Side-chain swaps in a minibinder against a DUF4160 domain-containing protein

The target was a DUF4160 domain-containing protein, with this sequence: MPVILRIKGLKFFFYSNEGQPPEPAHIHVRHAGSEAKFWLTPEVKLARNDGFDAHTLRRIEKLVTLHRKLFEDSWNEYIT

The starting minibinder had this sequence: DPMIRRVERRLRRAAARADPDAHVEASLEALLVADATGDEPELDRMVLRILAELRRNLRRRRRAQ

Computed backbone of the complex, before any changes:
């Protein structure tokens, strides 16, 4: 499980999984026992939320949206 | 506003150092300042402008290697 960024208790990462079907670019965010998944293309969109409250989730989504191209570039580098 | 200037300095330093982790961290601070001041559009524009600079610097580093 590569962690690509760790700030203020948040971990941004991609899962690695043998046999996983191809998916559009996405990023996972974990903090404490909570985790969320965001699609990165064509725009940032919440795919799954497990434990984050709405306020925290909105802030995380904004942060990912502002940095979409950085995360998308990391995704493309990781899967190739 | 001194909080906004501090965030701008952090963002510009991250861009100058080609340090994307530092830029994301400073952007989190920018979001907190936007909540406190109500200047969300200004801070969003600042973050995105400096991010474009960061991305140019990252490309220059890759081409130099």
């Amino acid at each position: 499980m590569p962690v690509i960024l760790r700030i203020k208790g948040l971990k941004f990462f991609f899962y690695s999984n043998e046999g996983q079907p191809p998916e559009p670019a996405h990023i996972h965010v974990r903090h404490a026992g909570s985790e969320a998944k965001f699609w990165l293309t064509p725009e940032v969109k919440l795919a799954r939320n497990d434990g984050f409250d709405a306020h925290t989730l909105r802030r995380i989504e904004k942060l990912v949206t502002l940095h979409r191209k950085l995360f998308e570039d990391s995704w493309n580098e990781y899967i190739t | 506003d001194p909080m906004i200037r501090r965030v701008e300095r952090r963002l510009r330093r991250a861009a100058a150092r080609a340090d994307p982790d530092a830029h994301v961290e400073a952007s989190l601070e920018a979001l907190l300042v936007a909540d406190a001041t109500g200047d969300e559009p200004e801070l969003d524009r600042m973050v995105l402008r400096i991010l474009a600079e960061l991305r140019r610097n990252l490309r220059r580093r890759r081409r130099a290697q």

All structures and effects on binding described here were computational predictions, not measurements.

The first candidate, L31V+L51I, was predicted to neither raise nor lower affinity relative to the starting design. In binder helix 2, Leu31 had rested against target Lys62 and Leu63, and the shorter valine reached only Lys62. In helix 3, position 51 kept target His67 and exchanged Leu70 for Leu66. Gains elsewhere, including a salt bridge from binder Glu25 to target Lys8, may have offset lost packing. Neither swap was kept.

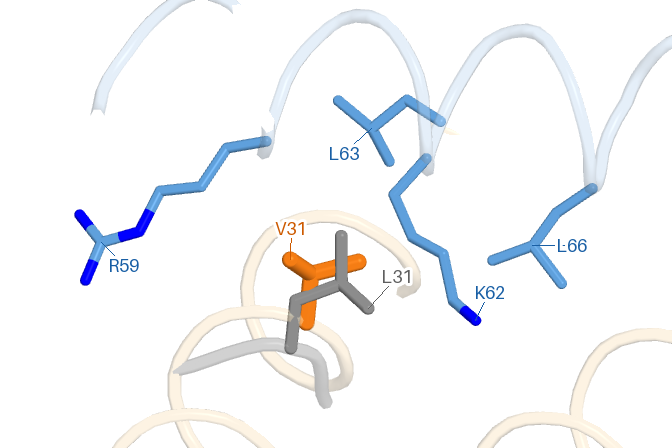
L31V is shown near target Arg59, Lys62, Leu63 and Leu66, with the old side chain gray, the new one orange and target residues blue. Dashes in these pictures mark polar contacts in a single prediction; the text follows the consensus of the predictions, so the two can differ.

With H23L+D44I, the modelled association deteriorated sharply. His23 in binder helix 2 had packed against and hydrogen-bonded to target His67, while Asp44 in helix 3 had formed a salt bridge with target Lys62. Aliphatic side chains can supply neither polar interaction, but the candidate had no reliable pose, and the effects of the swaps could not be separated.

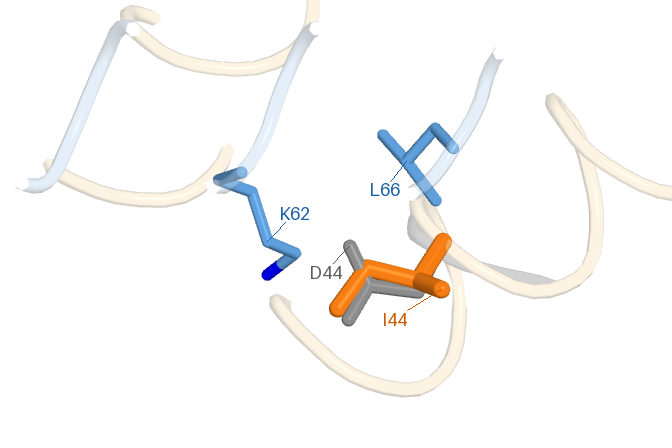
D44I is overlaid on the earlier pose beside target Lys62 and Leu66.

The prediction for P41R was much weaker binding. Pro41, early in binder helix 3, had made no lasting contact with the target, and the arginine variant could not be placed with confidence. The contacts did not explain the loss, although proline's restricted backbone may have helped set the start of the helix.

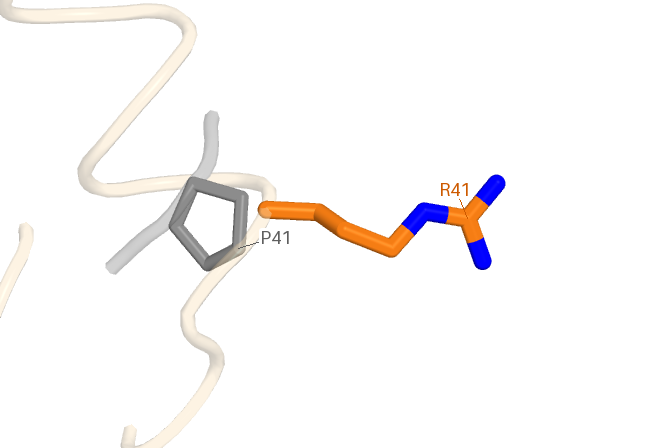
P41R is overlaid on the earlier pose, with no target residue near enough to draw.

S27F+V47L greatly lowered the predicted affinity relative to the working design, which was still the starting sequence. Ser27 in binder helix 2 had hydrogen-bonded to target His67, and Val47 in helix 3 had lain against target Leu66. Both replacements were larger, and phenylalanine lacks serine's hydroxyl. Crowding against the target helix was therefore plausible, though no dependable pose emerged to show it.

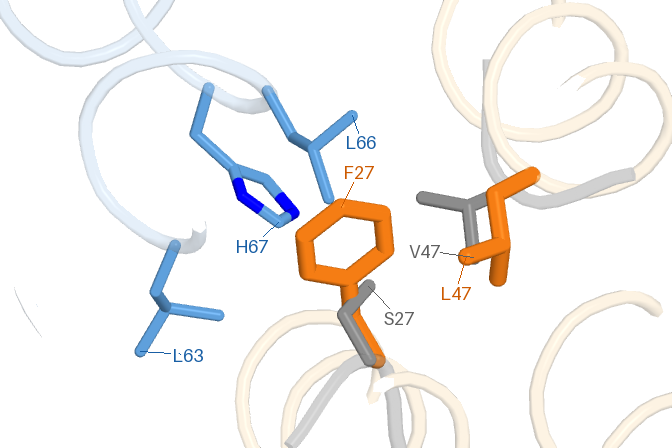
S27F+V47L is superimposed on the earlier pose with target Leu63, Leu66 and His67.

With P20M+H23Y, both in binder helix 2, the computed association worsened. Met20 kept proline's contact with target Leu70 and also reached Ile4 and Leu5 on the target strand. Tyr23 still leaned on target His67 but lost the hydrogen bond, and binder Val24 and Leu28 parted from target His67 and Arg59, respectively. The added nonpolar contact apparently did not make up for these changes, and neither swap could be blamed alone.

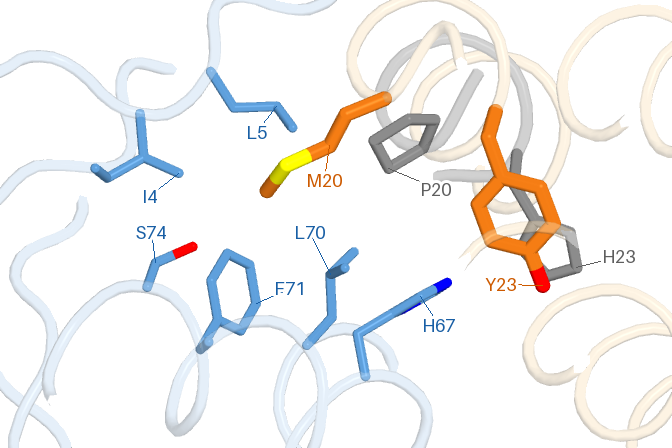
P20M+H23Y is shown with target Ile4, Leu5, His67, Leu70, Phe71 and Ser74.

L31S was expected to weaken binding. Binder Leu31 had covered target Lys62 and Leu63, whereas the serine variant had no well-defined placement. Since valine had been tolerated here as part of a pair, the position seemed to need a nonpolar side chain to meet the target's leucine and the hydrocarbon stem of its lysine.

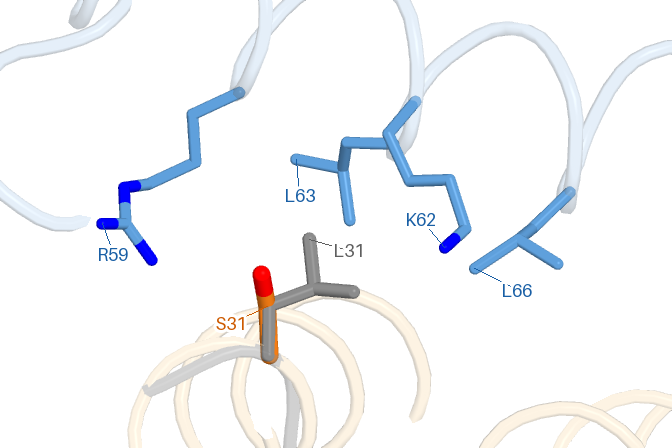
L31S is overlaid on the earlier pose near target Arg59, Lys62, Leu63 and Leu66.

The next candidate was H23F+L48I, for which predicted affinity fell below that of the working design. Phenylalanine could not reproduce the hydrogen bond from binder His23 to target His67. In helix 3, isoleucine moved the side-chain branch closer to the backbone where Leu48 had met target Leu66. Either change might have mattered, and the resulting pose was too uncertain to distinguish them.

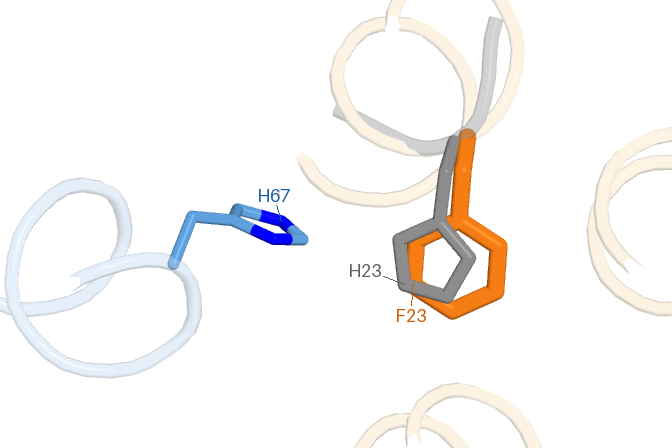
H23F is shown beside target His67.

With V24L, the modelled association improved. Val24 in binder helix 2 had touched target Leu5, Ile7, Leu63 and His67. Leucine retained Leu63 and His67 but traded the strand residues for Phe12 and Phe71, suggesting that its longer side chain reached further into a hydrophobic patch. This candidate became the working design.

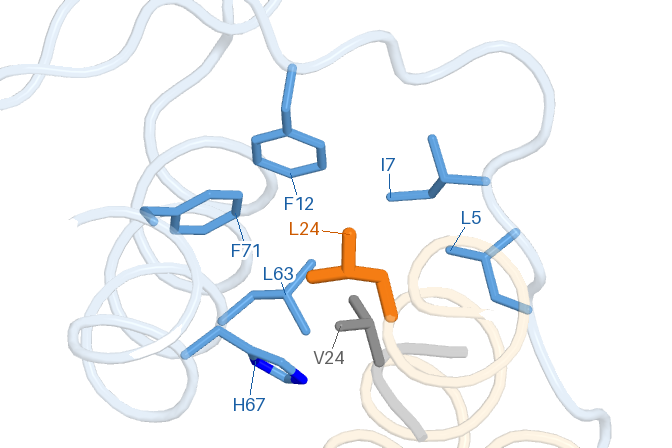
V24L is shown among target Leu5, Ile7, Phe12, Leu63, His67 and Phe71.

I4K was predicted to weaken binding severely. Position 4 lay in binder helix 1, and neither isoleucine nor lysine there made a persistent target contact. Elsewhere, binder Leu28 lost its packing against target Arg59. The new charge may have disturbed the binder's own helical bundle, but the contacts did not account for so large an effect.

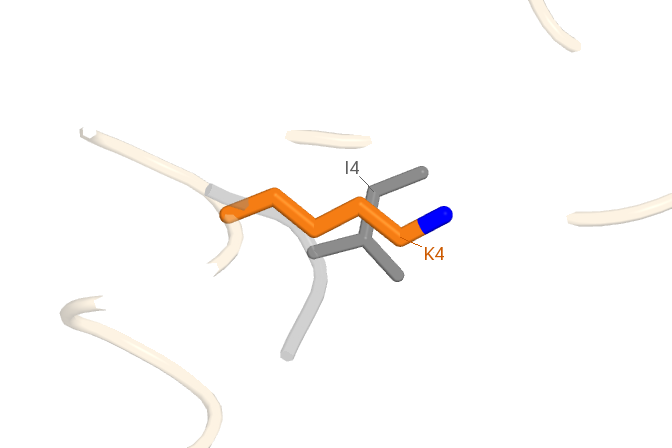
I4K is shown with the old binder laid onto the new pose and no target residue near enough to draw.

L28E left the computed affinity about level with that of the working design. Leu28 in binder helix 2 had packed against target Ile7 and Arg59. Glutamate formed no salt bridge with that arginine and only grazed target Met1, with the binder in a different pose. The result therefore said little about how a charge would fit the original site, and the swap was not kept.

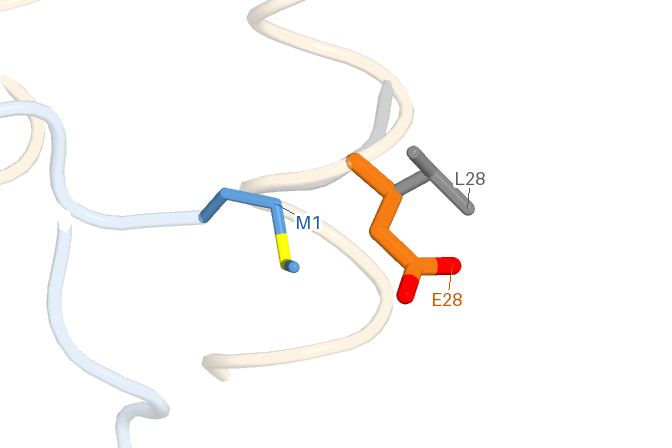
L28E is shown near target Met1, with the old binder laid onto the new pose.

With L24G+L32D, both in binder helix 2, the predicted association improved greatly. Gly24 gave up leucine's hydrophobic packing and only brushed target Leu5, Ile7 and His67. Leu32 had lain against target Ile4 and Arg59, and Asp32 instead formed a salt bridge with Arg59, which binder Asp35 relinquished. Binder Asp21 and Glu25 gained hydrogen bonds to the target backbone at Arg6 and Lys8, respectively, while binder Leu28 lost target Arg59 and binder Leu51 lost target Leu70.

Leucine at position 24 may have filled the space better than valine, whereas removing the side chain may have allowed a different fit along the target strand. Neither swap was tested alone, so the gain belonged to the pair, and both were carried into the working design.

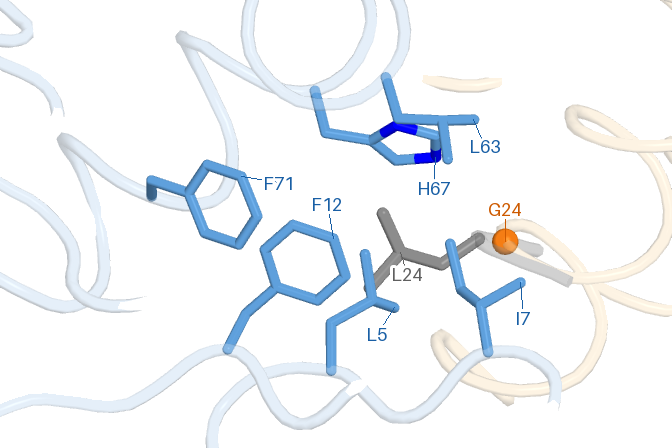
L24G is shown among target Leu5, Ile7, Phe12, Leu63, His67 and Phe71.

The expectation for R59Q+R62T, near the end of binder helix 3, was much weaker binding. The binder's Arg59 had only skimmed target Asp73, but its Arg62 had packed against target Glu77 and formed a salt bridge with it. Neither shorter, neutral replacement held a target contact, and binder Glu25 lost its hydrogen bond to the backbone of target Lys8. Positive charge facing this acidic stretch thus appeared useful.

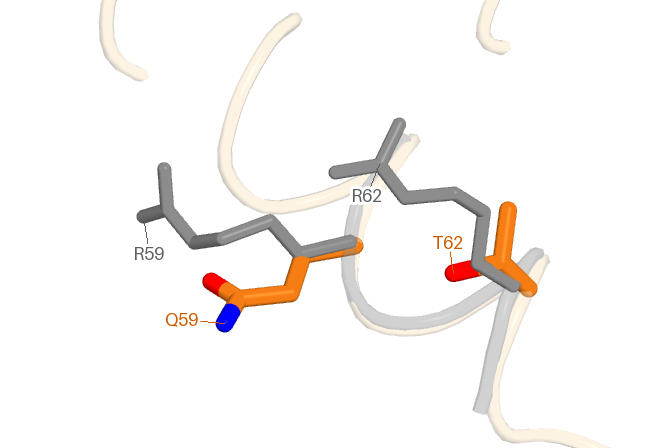
R59Q+R62T is shown with the old binder laid onto the new pose and no target residue close enough to draw.

D21E+L48M lowered predicted affinity far below that of the working design. Binder Asp21 had touched target Arg6 and hydrogen-bonded to its backbone, and binder Leu48 had sat against target Leu66. The swaps preserved charge and nonpolar character, respectively, yet no reliable pose was found. Side-chain length or shape probably mattered at one or both sites.

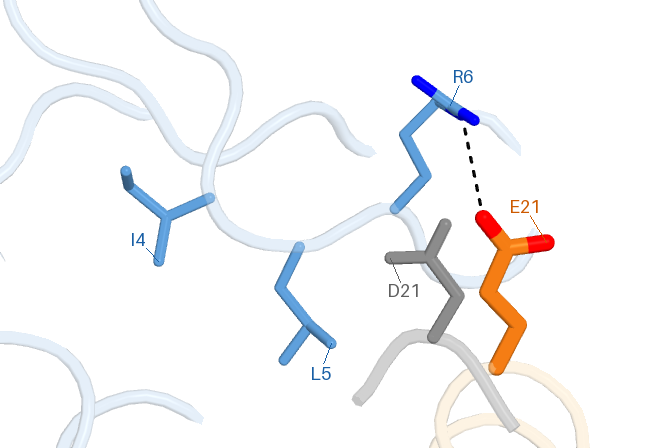
D21E is shown beside target Ile4, Leu5 and Arg6.

With D32Y, the computed association deteriorated markedly, and the binder's placement became uncertain. Tyrosine put a bulky neutral ring where binder Asp32 had paired with target Arg59. Leucine had been accommodated here in earlier designs, so the ring may have been too large, or the salt bridge may have become more important once position 24 was glycine.

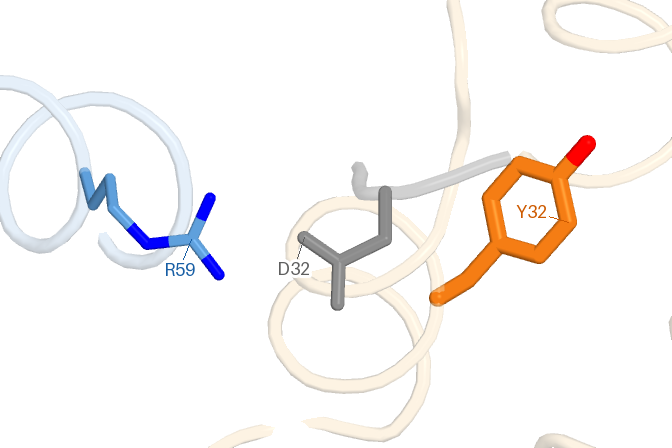
D32Y is overlaid on the earlier pose beside target Arg59.

D21N was predicted to weaken binding substantially. Asparagine is close to aspartate in size and can still form hydrogen bonds, but the candidate yielded no trustworthy pose. Binder Asp21 may have needed its charged carboxylate to engage the backbone of target Arg6. Together with the earlier glutamate candidate, this suggested a preference for a short acidic side chain, although only asparagine was tested alone.

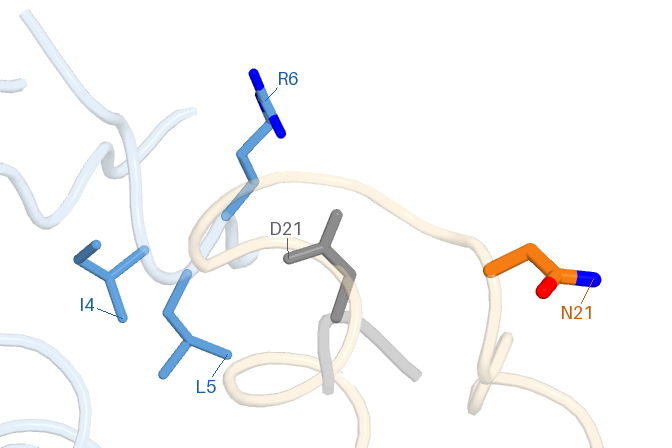
D21N is superimposed on the earlier pose with target Ile4, Leu5 and Arg6.

For L28W, modelled affinity was neither clearly higher nor lower than that of the working design. Binder Leu28 had contacted target Ile7 and Lys8. Tryptophan kept Ile7, spread onto target Leu10, Arg59 and Leu63, and made a backbone hydrogen bond with Arg59, which binder Leu31 now also touched. The site apparently had room for a large ring, but the broader contact brought no evident benefit, and leucine was retained.

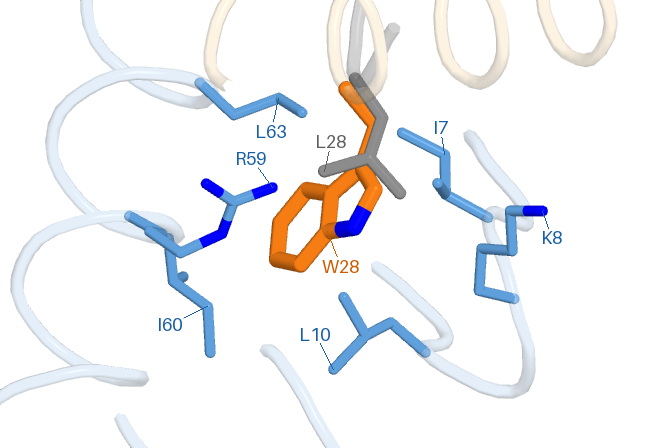
L28W is shown among target Ile7, Lys8, Leu10, Arg59, Ile60 and Leu63.

With E25M+D44Q, the predicted association became far poorer. Glu25 in binder helix 2 had packed along target Ile7 and Lys8, engaging both the backbone and the charge of the lysine. Asp44 in helix 3 had paired with target Lys62 and touched Leu66. Both swaps removed an acid facing a lysine, a plausible cause of the loss, but the pose was unresolved and their separate contributions were unknown.

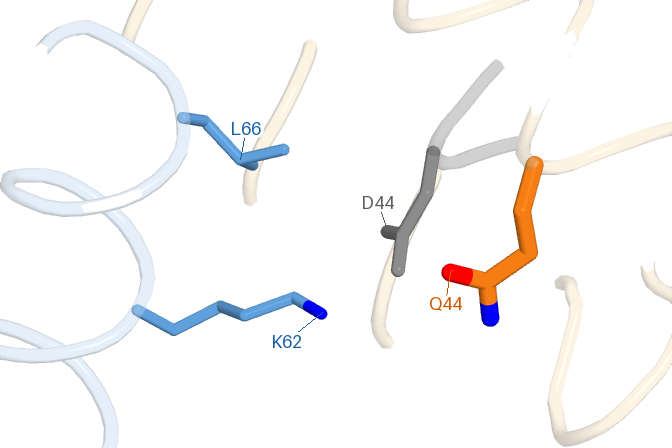
D44Q is overlaid on the earlier pose near target Lys62 and Leu66.

H23F alone was expected to leave binding essentially unchanged. Binder Phe23 kept the packing against target His67 without histidine's hydrogen bond, suggesting that a ring was sufficient here. This cast some suspicion on L48I in the earlier H23F+L48I candidate, although the binder had since changed at positions 24 and 32. The swap was not adopted.

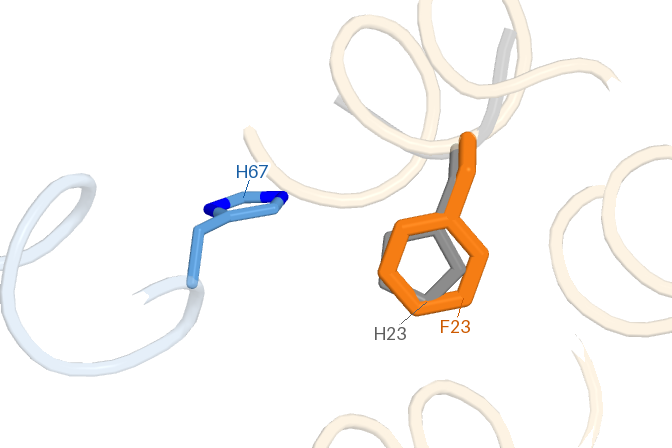
H23F is shown next to target His67.

The best design overall differed from the start by V24G+L32D, had a confidently modelled interface and was predicted to bind far more strongly. Its sequence was: DPMIRRVERRLRRAAARADPDAHGEASLEALDVADATGDEPELDRMVLRILAELRRNLRRRRRAQ

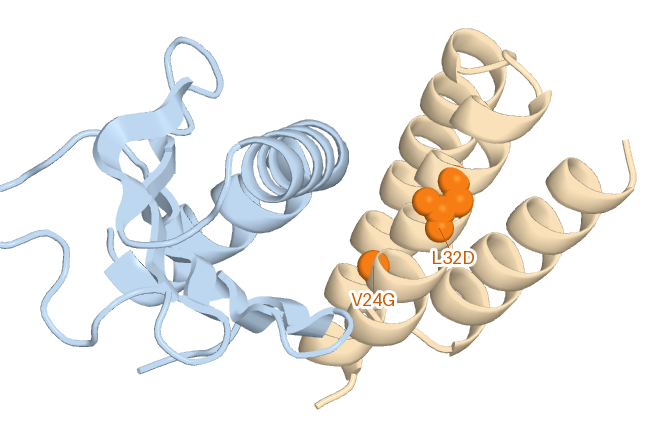
The final complex is shown with the target pale blue, the binder pale orange and the side chains that differ from the start as orange spheres.

Taken together, the predictions favored a binder whose helices 2 and 3 surrounded a nonpolar center with complementary charges. Along the target strand and adjoining loop, they favored a short acid at binder position 21 for the Arg6 backbone and glutamate at 25 for Lys8. Glycine at 24, paired with aspartate at 32 facing target Arg59, gave the largest predicted gain. Binder Glu40 and Asp44 supplied acids for target Lys62, while binder Arg55 and Arg62 met target Asp73 and Glu77, although positions 40 and 55 were never varied.

In the center, the predictions favored nonpolar side chains at binder positions 31, 47, 48 and 51 against the target helix from Lys62 to His67. Target His67 was also met by a small hydrogen-bonding serine at 27 and by histidine or phenylalanine at 23, and position 28 accepted leucine or tryptophan against target Ile7. The predictions disfavored neutralizing binder Asp21, placing serine at 31 or tyrosine at 32, and putting positive charges in place of binder Ile4 or Pro41, even though these lay outside the interface. On the less direct evidence of paired swaps, they also disfavored added bulk at 27 and 47, removal of the acids at 25 and 44, and loss of the arginines at 59 and 62.